The target was the ribonucleotide reductase stimulatory protein from Bacillaceae.

Target sequence: MKILFDSRTGNVKRFTEKLPFECEQITESSCVDEPYVLLTYTTGFGDLSPRTRQFLESNHRWLVAVAASGNRIWGDRFARSADLIATMYHVPILHKFELSGTATDVAHFIQEVHSIDNTNAKLSTKVGSA

Starting antibody Fv, numbered sequentially along each chain: VH: EVQLVQSGAEVKKPGSSVKVSCKASGGSFSYSLISWVRQAPGQGLEWMGAIVHILGKTNYAQKFQGRVTITADESTSTAYMELSSLRSEDTAVYYCARQELEESGEWYWGQGTLVTVSS VL: NFMLTQPHSVSESPGKTVTISCTRSSGNIDDDNYQWYQQRPGSAPTTVIYENDKRPSGVPDRFSGSIDSSSNSASLTISGLKTEDEADYYCQSFLSISFRLIFGGGTKLTVL

This is the structural model for those sequences.
């Protein structure tokens, strides 16, 4: 599974450095033509980053799932960028974590990505057999 | 660059109050948590309470509930800690510490303010 | 809530390596992140490690941090000890929902 991320202060980047996946930071010119998971961060009052918003306008076709960093101090707005993306593009939220995440957050995210890979493999095998 | 500059040392009598200021520069003051921590002579760090200004939320350690008031002034990027009904055991260095809520997980400390309570 | 327990003091010679432990009393060490602060005599604390193993800009790479699930502890390791490293060291975790800082009791490092 391709992992793309958006990071402003390094929190999401540091989370991706703990992962056993190849991870790529998005840029304004990024273009994706294969299935991917997006990790992003949440801006003030629980909003999308401008870069994430612009990227998804052109690249949402292949988005499979989202995860987001936030801070639980925001209460109902904790990692709300994931909720916004899930609502806008009808994808599941794999995980929400604080800042650069804990070891437990990393383990949970890895498990969720493997679950998606297994489901996609089954769907691909089923379609190819038909 | 995040910096925290606190008000100067104070000498107070028992029963009075002290108000320590903590002026922040760099980063976003509104999206910061400002925490107050004290250290009595020869002792460890003791959490007193914190404010998140943008949320209008404060919380205090039970030990200081009713004696401590933490406030913030966004226009001057300054947090305040007021401790009332001072006792000799309140003699300590008082620190502010800051974390930006959507920035790095780093904590930044003010230089400390010595408050001496003597009869 | 949980407590963080540190040894009261450690000592070691210049050039050697020291490890300061920070043991969590309840719950899993993996469920939170841990900071380490250095406090020299007469000075404010400064961050030497945040989020378990990250160094702020300007902190030498001879300072490192780790967590260990089997001992339920965080650790600060200082290699190539210098006399300037003589200080008190505190571990800390942050409970964001309650805005609470939990501090270890502190460890006095003496560099002989």
């Amino acid at each position: 599974m391709k992992i793309l991320f958006d990071s402003r202060t390094g929190n999401v980047k540091r989370f991706t450095e703990k992962l056993p996946f190849e991870c790529e930071q998005i840029t304004e010119s990024s273009c994706v033509d294969e299935p991917y998971v997006l990790l992003t961060y949440t801006t003030g009052f629980g909003d999308l980053s401008p870069r994430t918003r612009q990227f998804l306008e052109s690249n949402h076709r292949w988005l499979v799932a989202v995860a987001a960093s936030g801070n639980r101090i925001w209460g109902d707005r904790f990692a709300r960028s994931a909720d916004l993306i899930a609502t806008m593009y009808h994808v599941p939220i794999l995980h929400k974590f604080e800042l650069s995440g804990t070891a437990t957050d990393v383990a949970h995210f890895i498990q969720e990505v493997h679950s998606i890979d297994n489901t996609n493999a089954k769907l691909s095998t089923k379609v190819g057999s038909a | 660059e995040v910096q925290l500059v606190q008000s100067g040392a104070e000498v107070k009598k028992p029963g009075s109050s002290v108000k320590v200021s903590c002026k922040a520069s760099g980063g976003s003051f509104s999206y910061s948590l400002i925490s107050w921590v004290r250290q009595a002579p020869g002792q460890g760090l003791e959490w007193m309470g914190a404010i998140v200004h943008i949320l209008g939320k404060t919380n205090y350690a039970q030990k200081f509930q009713g004696r401590v008031t933490i406030t913030a002034d966004e226009s001057t990027s300054t947090a305040y800690m007021e401790l009332s009904s001072l006792r000799s055991e309140d003699t300590a260095v008082y620190y502010c510490a800051r974390q930006e809520l959507e920035e790095s997980g780093e904590w930044y400390w003010g230089q400390g303010t010595l408050v001496t309570v003597s009869s | 809530n949980f407590m963080l327990t540190q040894p009261h003091s450690v000592s070691e010679s210049p050039g050697k390596t020291v490890t300061i432990s920070c043991t969590r009393s309840s719950g899993n060490i993996d469920d939170d992140n841990y900071q380490w602060y250095q406090q020299r005599p007469g000075s404010a604390p400064t961050t030497v490690i945040y989020e378990n193993d990250k160094r702020p800009s300007g902190v030498p790479d001879r300072f490192s941090g780790s967590i260990d699930s089997s001992s339920n502890s965080a650790s600060l390791t200082i290699s190539g000890l210098k006399t300037e490293d003589e200080a008190d060291y505190y571990c800390q975790s942050f409970l964001s929902i309650s805005f609470r800082l939990i501090f270890g009791g502190g460890t006095k490092l003496t560099v002989l």

Every statement about binding here rests on a computed assessment of a predicted structure, and nothing was measured.

## Candidate 1: VL F99L

The mutation F99L, in CDR3 of VL, greatly improved predicted binding over the starting design. Both phenylalanine and leucine rested against I73, in a target helix. Elsewhere, VL D30 gained a hydrogen bond between its backbone and that of target A103, while VH Y31 drew away from target F45 and VH I54 from target W74. The smaller side chain may have kept the hydrophobic contact while letting the antibody settle more favorably. This candidate became the incumbent, the design on which further mutations were made.

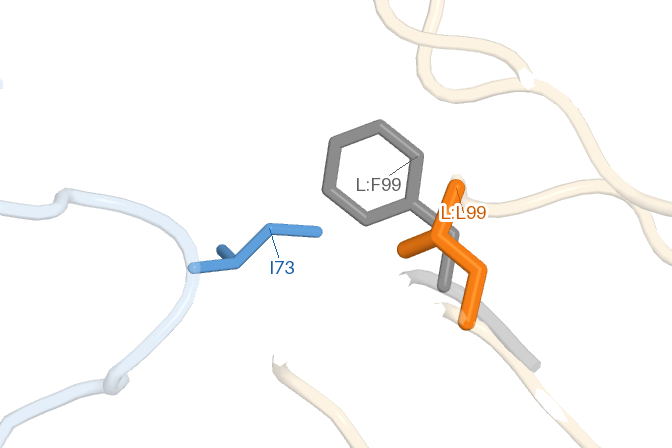
VL F99L beside target I73, with the old side chain in gray, the new one in orange and the target in blue. Only one of the repeated predictions is pictured each time, with dashes for its possible hydrogen bonds; the discussion ignores those that don't recur across predictions.

## Candidate 2: VH L101H

With L101H in CDR3 of VH, the antibody was predicted to bind more weakly. Leucine had used its backbone to hydrogen-bond to target N71. Histidine also bonded to N71 and lay against both it and target I73, but hydrogen bonds from VH E102 to target G44 and from VL D30 to target A103 disappeared. Fitting the polar ring may have cost more elsewhere than it gained locally. Leucine was kept.

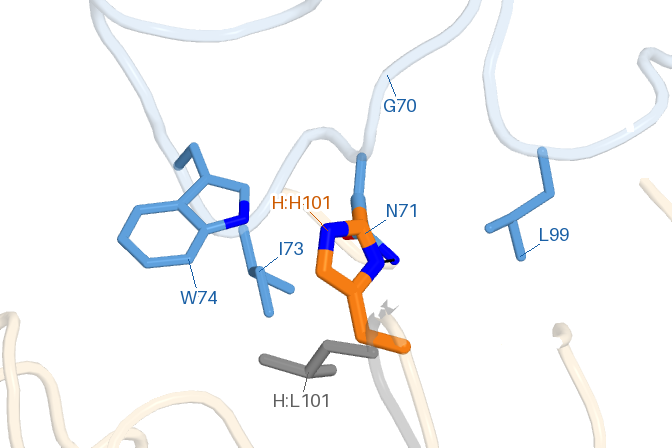
VH L101H with target G70, N71, I73, W74 and L99.

## Candidate 3: VH E102T

Next along the same loop, VH E102T sharply reduced predicted binding. The glutamate had made a backbone hydrogen bond to target R8 and reached the backbone of target G44 with its side chain. The threonine variant could not be placed reliably on the target, so its contacts were unknown. A short, branched side chain plausibly could not span the distance to G44. The incumbent stood.

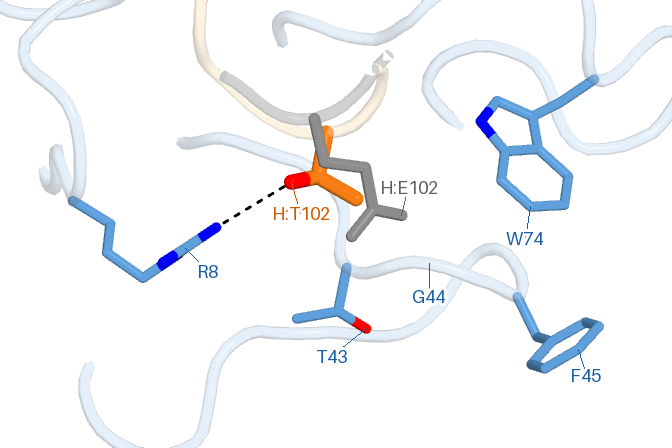
VH E102T with target R8, T43, G44, F45 and W74.

## Candidate 4: VH V52W

V52W, in CDR2 of VH, made the antibody far less likely to bind, by the model. Valine had sat against target I73, whereas tryptophan gave no dependable arrangement of the complex. Both residues are hydrophobic, which suggested that the difficulty was size, with too little room for an indole ring. The mutation was dropped.

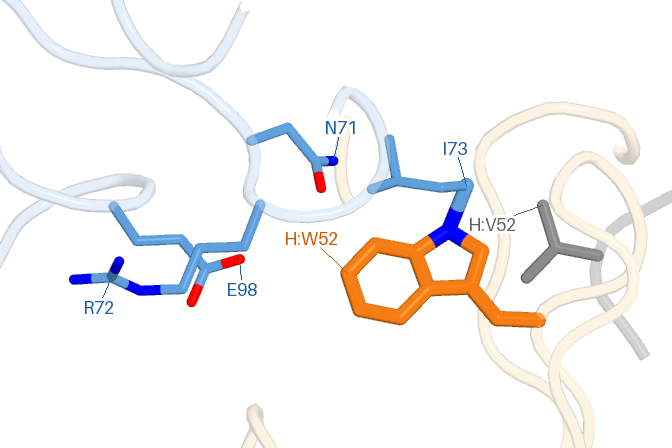
VH V52W with target N71, R72, I73 and E98.

## Candidate 5: VH Y31W

Predicted binding was essentially unchanged by Y31W, in CDR1 of VH. Tyrosine had leaned on target W74, and tryptophan extended that contact to G44 and F45 in a target loop. This position evidently had room for a larger ring, but touching more of the target brought no clear benefit. The incumbent retained tyrosine.

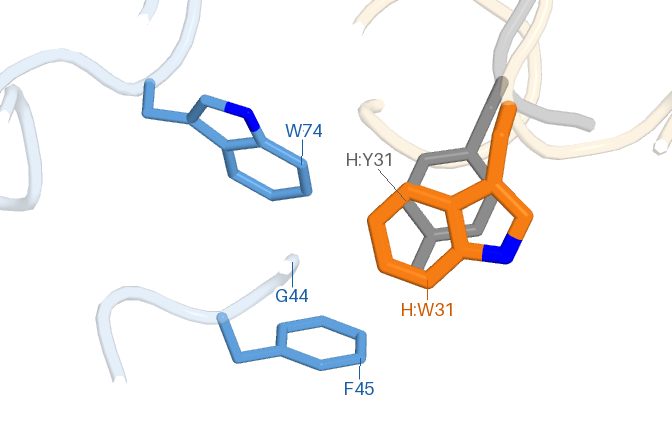
VH Y31W with target G44, F45 and W74.

## Candidate 6: VH S104G

S104G, in CDR3 of VH, was predicted to strengthen binding. Serine had only grazed target N11 and R14, and glycine made similarly faint contact with target L99. Nearby, however, VH E102 gained a backbone hydrogen bond to target N11. Glycine permits backbone shapes that other residues disfavor, and it may have helped the loop position its neighbors. This candidate became the incumbent, carrying VL F99L with it.

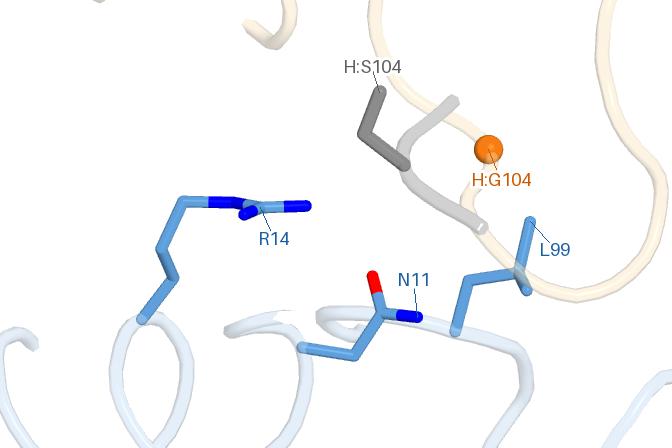
VH S104G with target N11, R14 and L99.

## Candidate 7: VL E51R

After E51R, in CDR2 of VL, predicted binding was greatly reduced. Glutamate had formed a salt bridge with target R14 and a hydrogen bond with target S100. No trustworthy complex emerged with arginine. Reversing the charge presumably replaced attraction to R14 with repulsion, and the incumbent was retained.

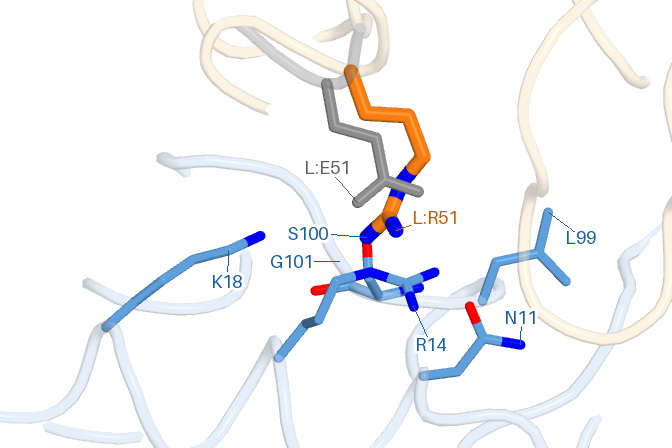
VL E51R, laid onto the earlier design's pose, with target residues including N11, R14, K18 and S100.

## Candidate 8: VL D32G

The candidate carrying D32G, in CDR1 of VL, was predicted to bind much more weakly. Aspartate had merely brushed target T102, and glycine had no consistent partner, so direct contacts explained little. Farther away, VH V52 lost contact with target I73, and VH E102 lost its backbone hydrogen bonds to target T9 and N11. In exchange, VH I54 met target W74, and VH E103 bonded to target R8 and T9. Aspartate may have supported a loop shape that oriented the whole Fv. It was kept.

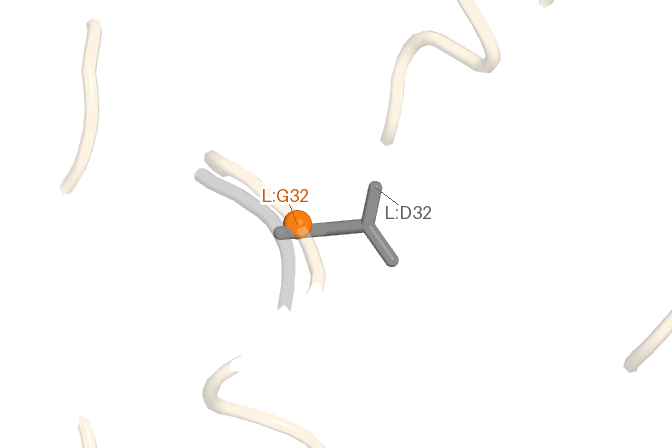
VL D32G, with the old binder laid onto the new pose and no target residue near enough to be drawn.

## Candidate 9: VL E51Y

E51Y, in CDR2 of VL, was predicted to weaken binding severely. Where glutamate had engaged target R14 and S100, tyrosine left the antibody's placement uncertain. Because tyrosine is neutral, repulsion alone could not account for both mutations at this site. The likelier shared cause was loss of the carboxylate, perhaps compounded by added bulk. Glutamate stayed.

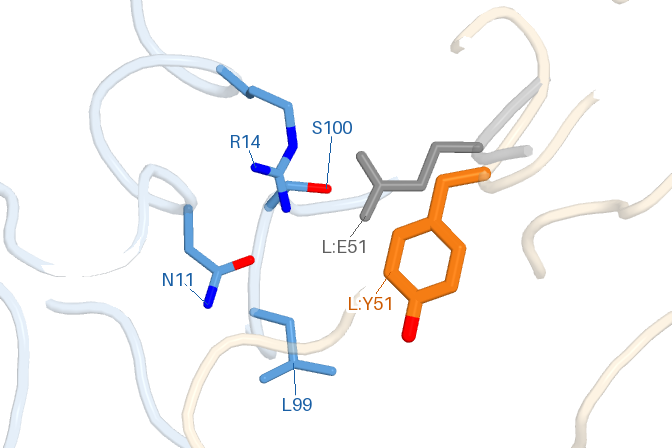
VL E51Y, laid onto the earlier design's pose, with target N11, R14, L99 and S100.

## Candidate 10: VL D31P

By the model, D31P in CDR1 of VL left the antibody much less likely to bind. Aspartate had hydrogen-bonded to target T104, while proline only skimmed target T102. VH V52 and VH L55 both parted from target I73, and VH E102 lost its bond to target N11. VL K54 also came up against target R14, bringing like charges together. Losing the T104 bond probably mattered, and proline's rigid backbone may have added strain. The incumbent remained.

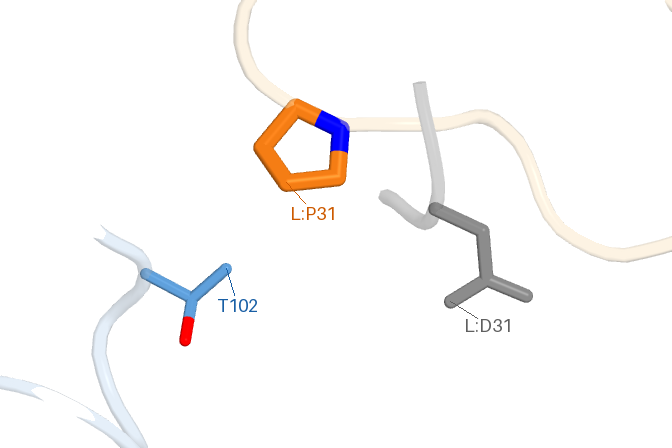
VL D31P with target T102, the old binder laid onto the new pose.

## Candidate 11: VL D31V

At the same position, VL D31V greatly reduced predicted binding. The bond to target T104 vanished, and valine found no lasting contact. Backbone hydrogen bonds were lost from VH E102 to target T9 and N11, and from VL D30 to target A103. New contacts of VH Y31 with target F45, and of VH E103 with target R8 and T9, did not compensate. Together, valine and proline pointed to a need for aspartate's hydrogen-bonding side chain, which was retained.

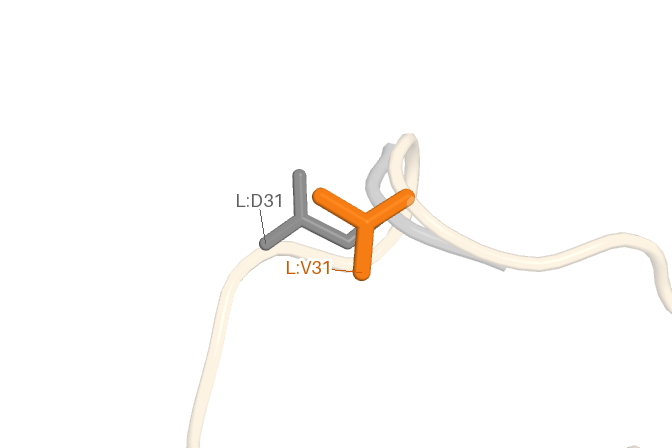
VL D31V, with the old binder laid onto the new pose and no target residue within drawing range.

## Candidate 12: VL K54Q

With K54Q, in CDR2 of VL, the antibody was predicted to bind more tightly. Lysine had made only glancing contact with target R14 and E17, whereas glutamine settled against R14. A neutral, polar side chain could probably approach this arginine without the repulsion that lysine faced. The mutation joined VL F99L and VH S104G in the new incumbent.

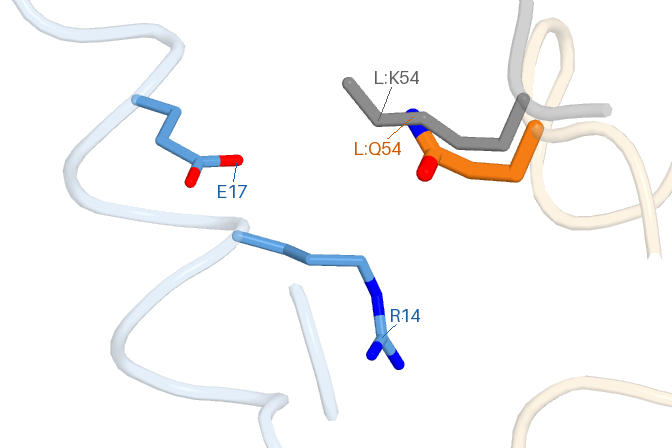
VL K54Q with target R14 and E17.

## Candidate 13: VL S96L

S96L, in CDR3 of VL, reduced predicted binding. Serine had hydrogen-bonded to E98 on a target strand, and leucine contacted target I73 instead. Meanwhile, VL L99 lost its own contact with I73, and VH E102 lost its bond to target N11. The new leucine seemed to sacrifice a polar bond only to compete for a surface already covered. It was not carried forward.

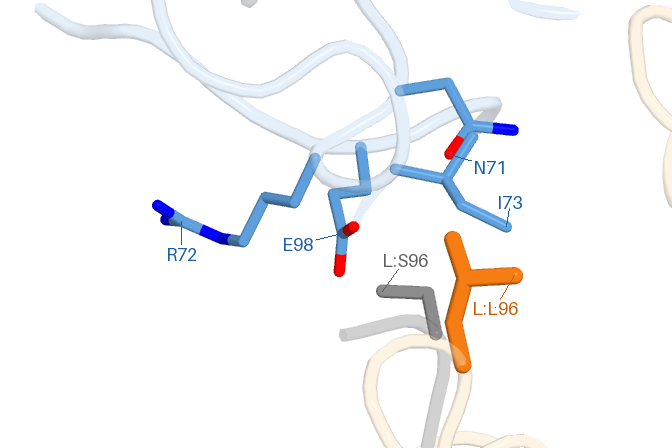
VL S96L with target N71, R72, I73 and E98.

## Candidate 14: VH I54W

I54W, in CDR2 of VH, was predicted to weaken binding substantially. Isoleucine had scarcely reached target F45 and W74. Tryptophan pressed against both, but VH L101 lost its backbone hydrogen bond to target N71. The large ring may have propped that part of the interface apart, although the contacts did not fully explain so large an effect. Isoleucine stayed.

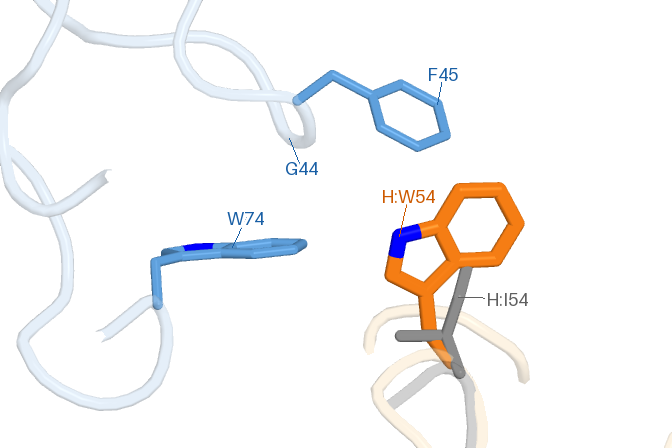
VH I54W with target G44, F45 and W74.

## Candidate 15: VH E102Y

E102Y, in CDR3 of VH, made binding less likely, by the model. Tyrosine preserved the backbone hydrogen bonds to target T9 and N11, still bonded to the backbone of target G44, and added contact with target W74. However, it gave up the salt bridge that glutamate by then formed with target R8. Beside the larger setback with threonine, this suggested that reach preserved part of glutamate's role and that charge supplied the rest. The incumbent held.

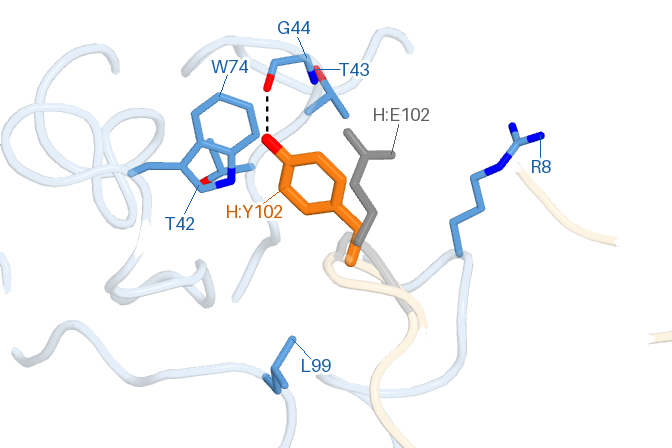
VH E102Y with target residues including R8, T43, G44 and W74.

## The best design and what the target favored

The best design was candidate 12, which combined VL F99L, VH S104G and VL K54Q. It had a confidently modelled interface and was predicted to bind far more tightly than the start.

Final sequence: VH: EVQLVQSGAEVKKPGSSVKVSCKASGGSFSYSLISWVRQAPGQGLEWMGAIVHILGKTNYAQKFQGRVTITADESTSTAYMELSSLRSEDTAVYYCARQELEEGGEWYWGQGTLVTVSS VL: NFMLTQPHSVSESPGKTVTISCTRSSGNIDDDNYQWYQQRPGSAPTTVIYENDQRPSGVPDRFSGSIDSSSNSASLTISGLKTEDEADYYCQSFLSISLRLIFGGGTKLTVL

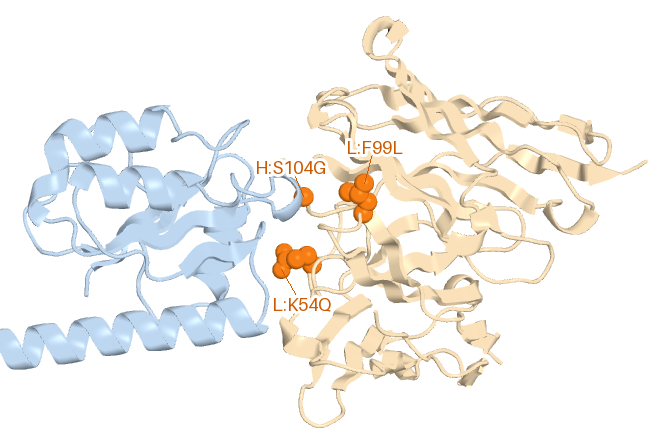
The whole final complex, with the target in pale blue, the binder in pale orange and the side chains that differ from the start as orange spheres.

The predictions favored moderately sized aliphatic side chains around target I73: valine at VH 52, and leucine at VH 101 and VL 99. VH L55 covered target I73 and W74 as well, though it was never varied. Rings fared worse at VH 52, VH 54, VH 101 and VL 99, while VH 31 accepted either tyrosine or tryptophan.

Near the target's arginines, the predictions favored glutamate at VH 102 for R8 and at VL 51 for R14, with neutral glutamine preferred to lysine at VL 54. Small hydrogen-bonding residues suited other polar sites, with VL D31 facing target T104 and VL S96 facing target E98. VL D30 and N33, also unvaried, held the target stretch from G101 to T104.

Residues with little direct contact mattered too, as glycine was favored at VH 104 but aspartate at VL 32. Above all, the predictions favored keeping the acidic and hydrogen-bonding partners, and avoiding extra bulk or hydrophobic contact that came at their expense.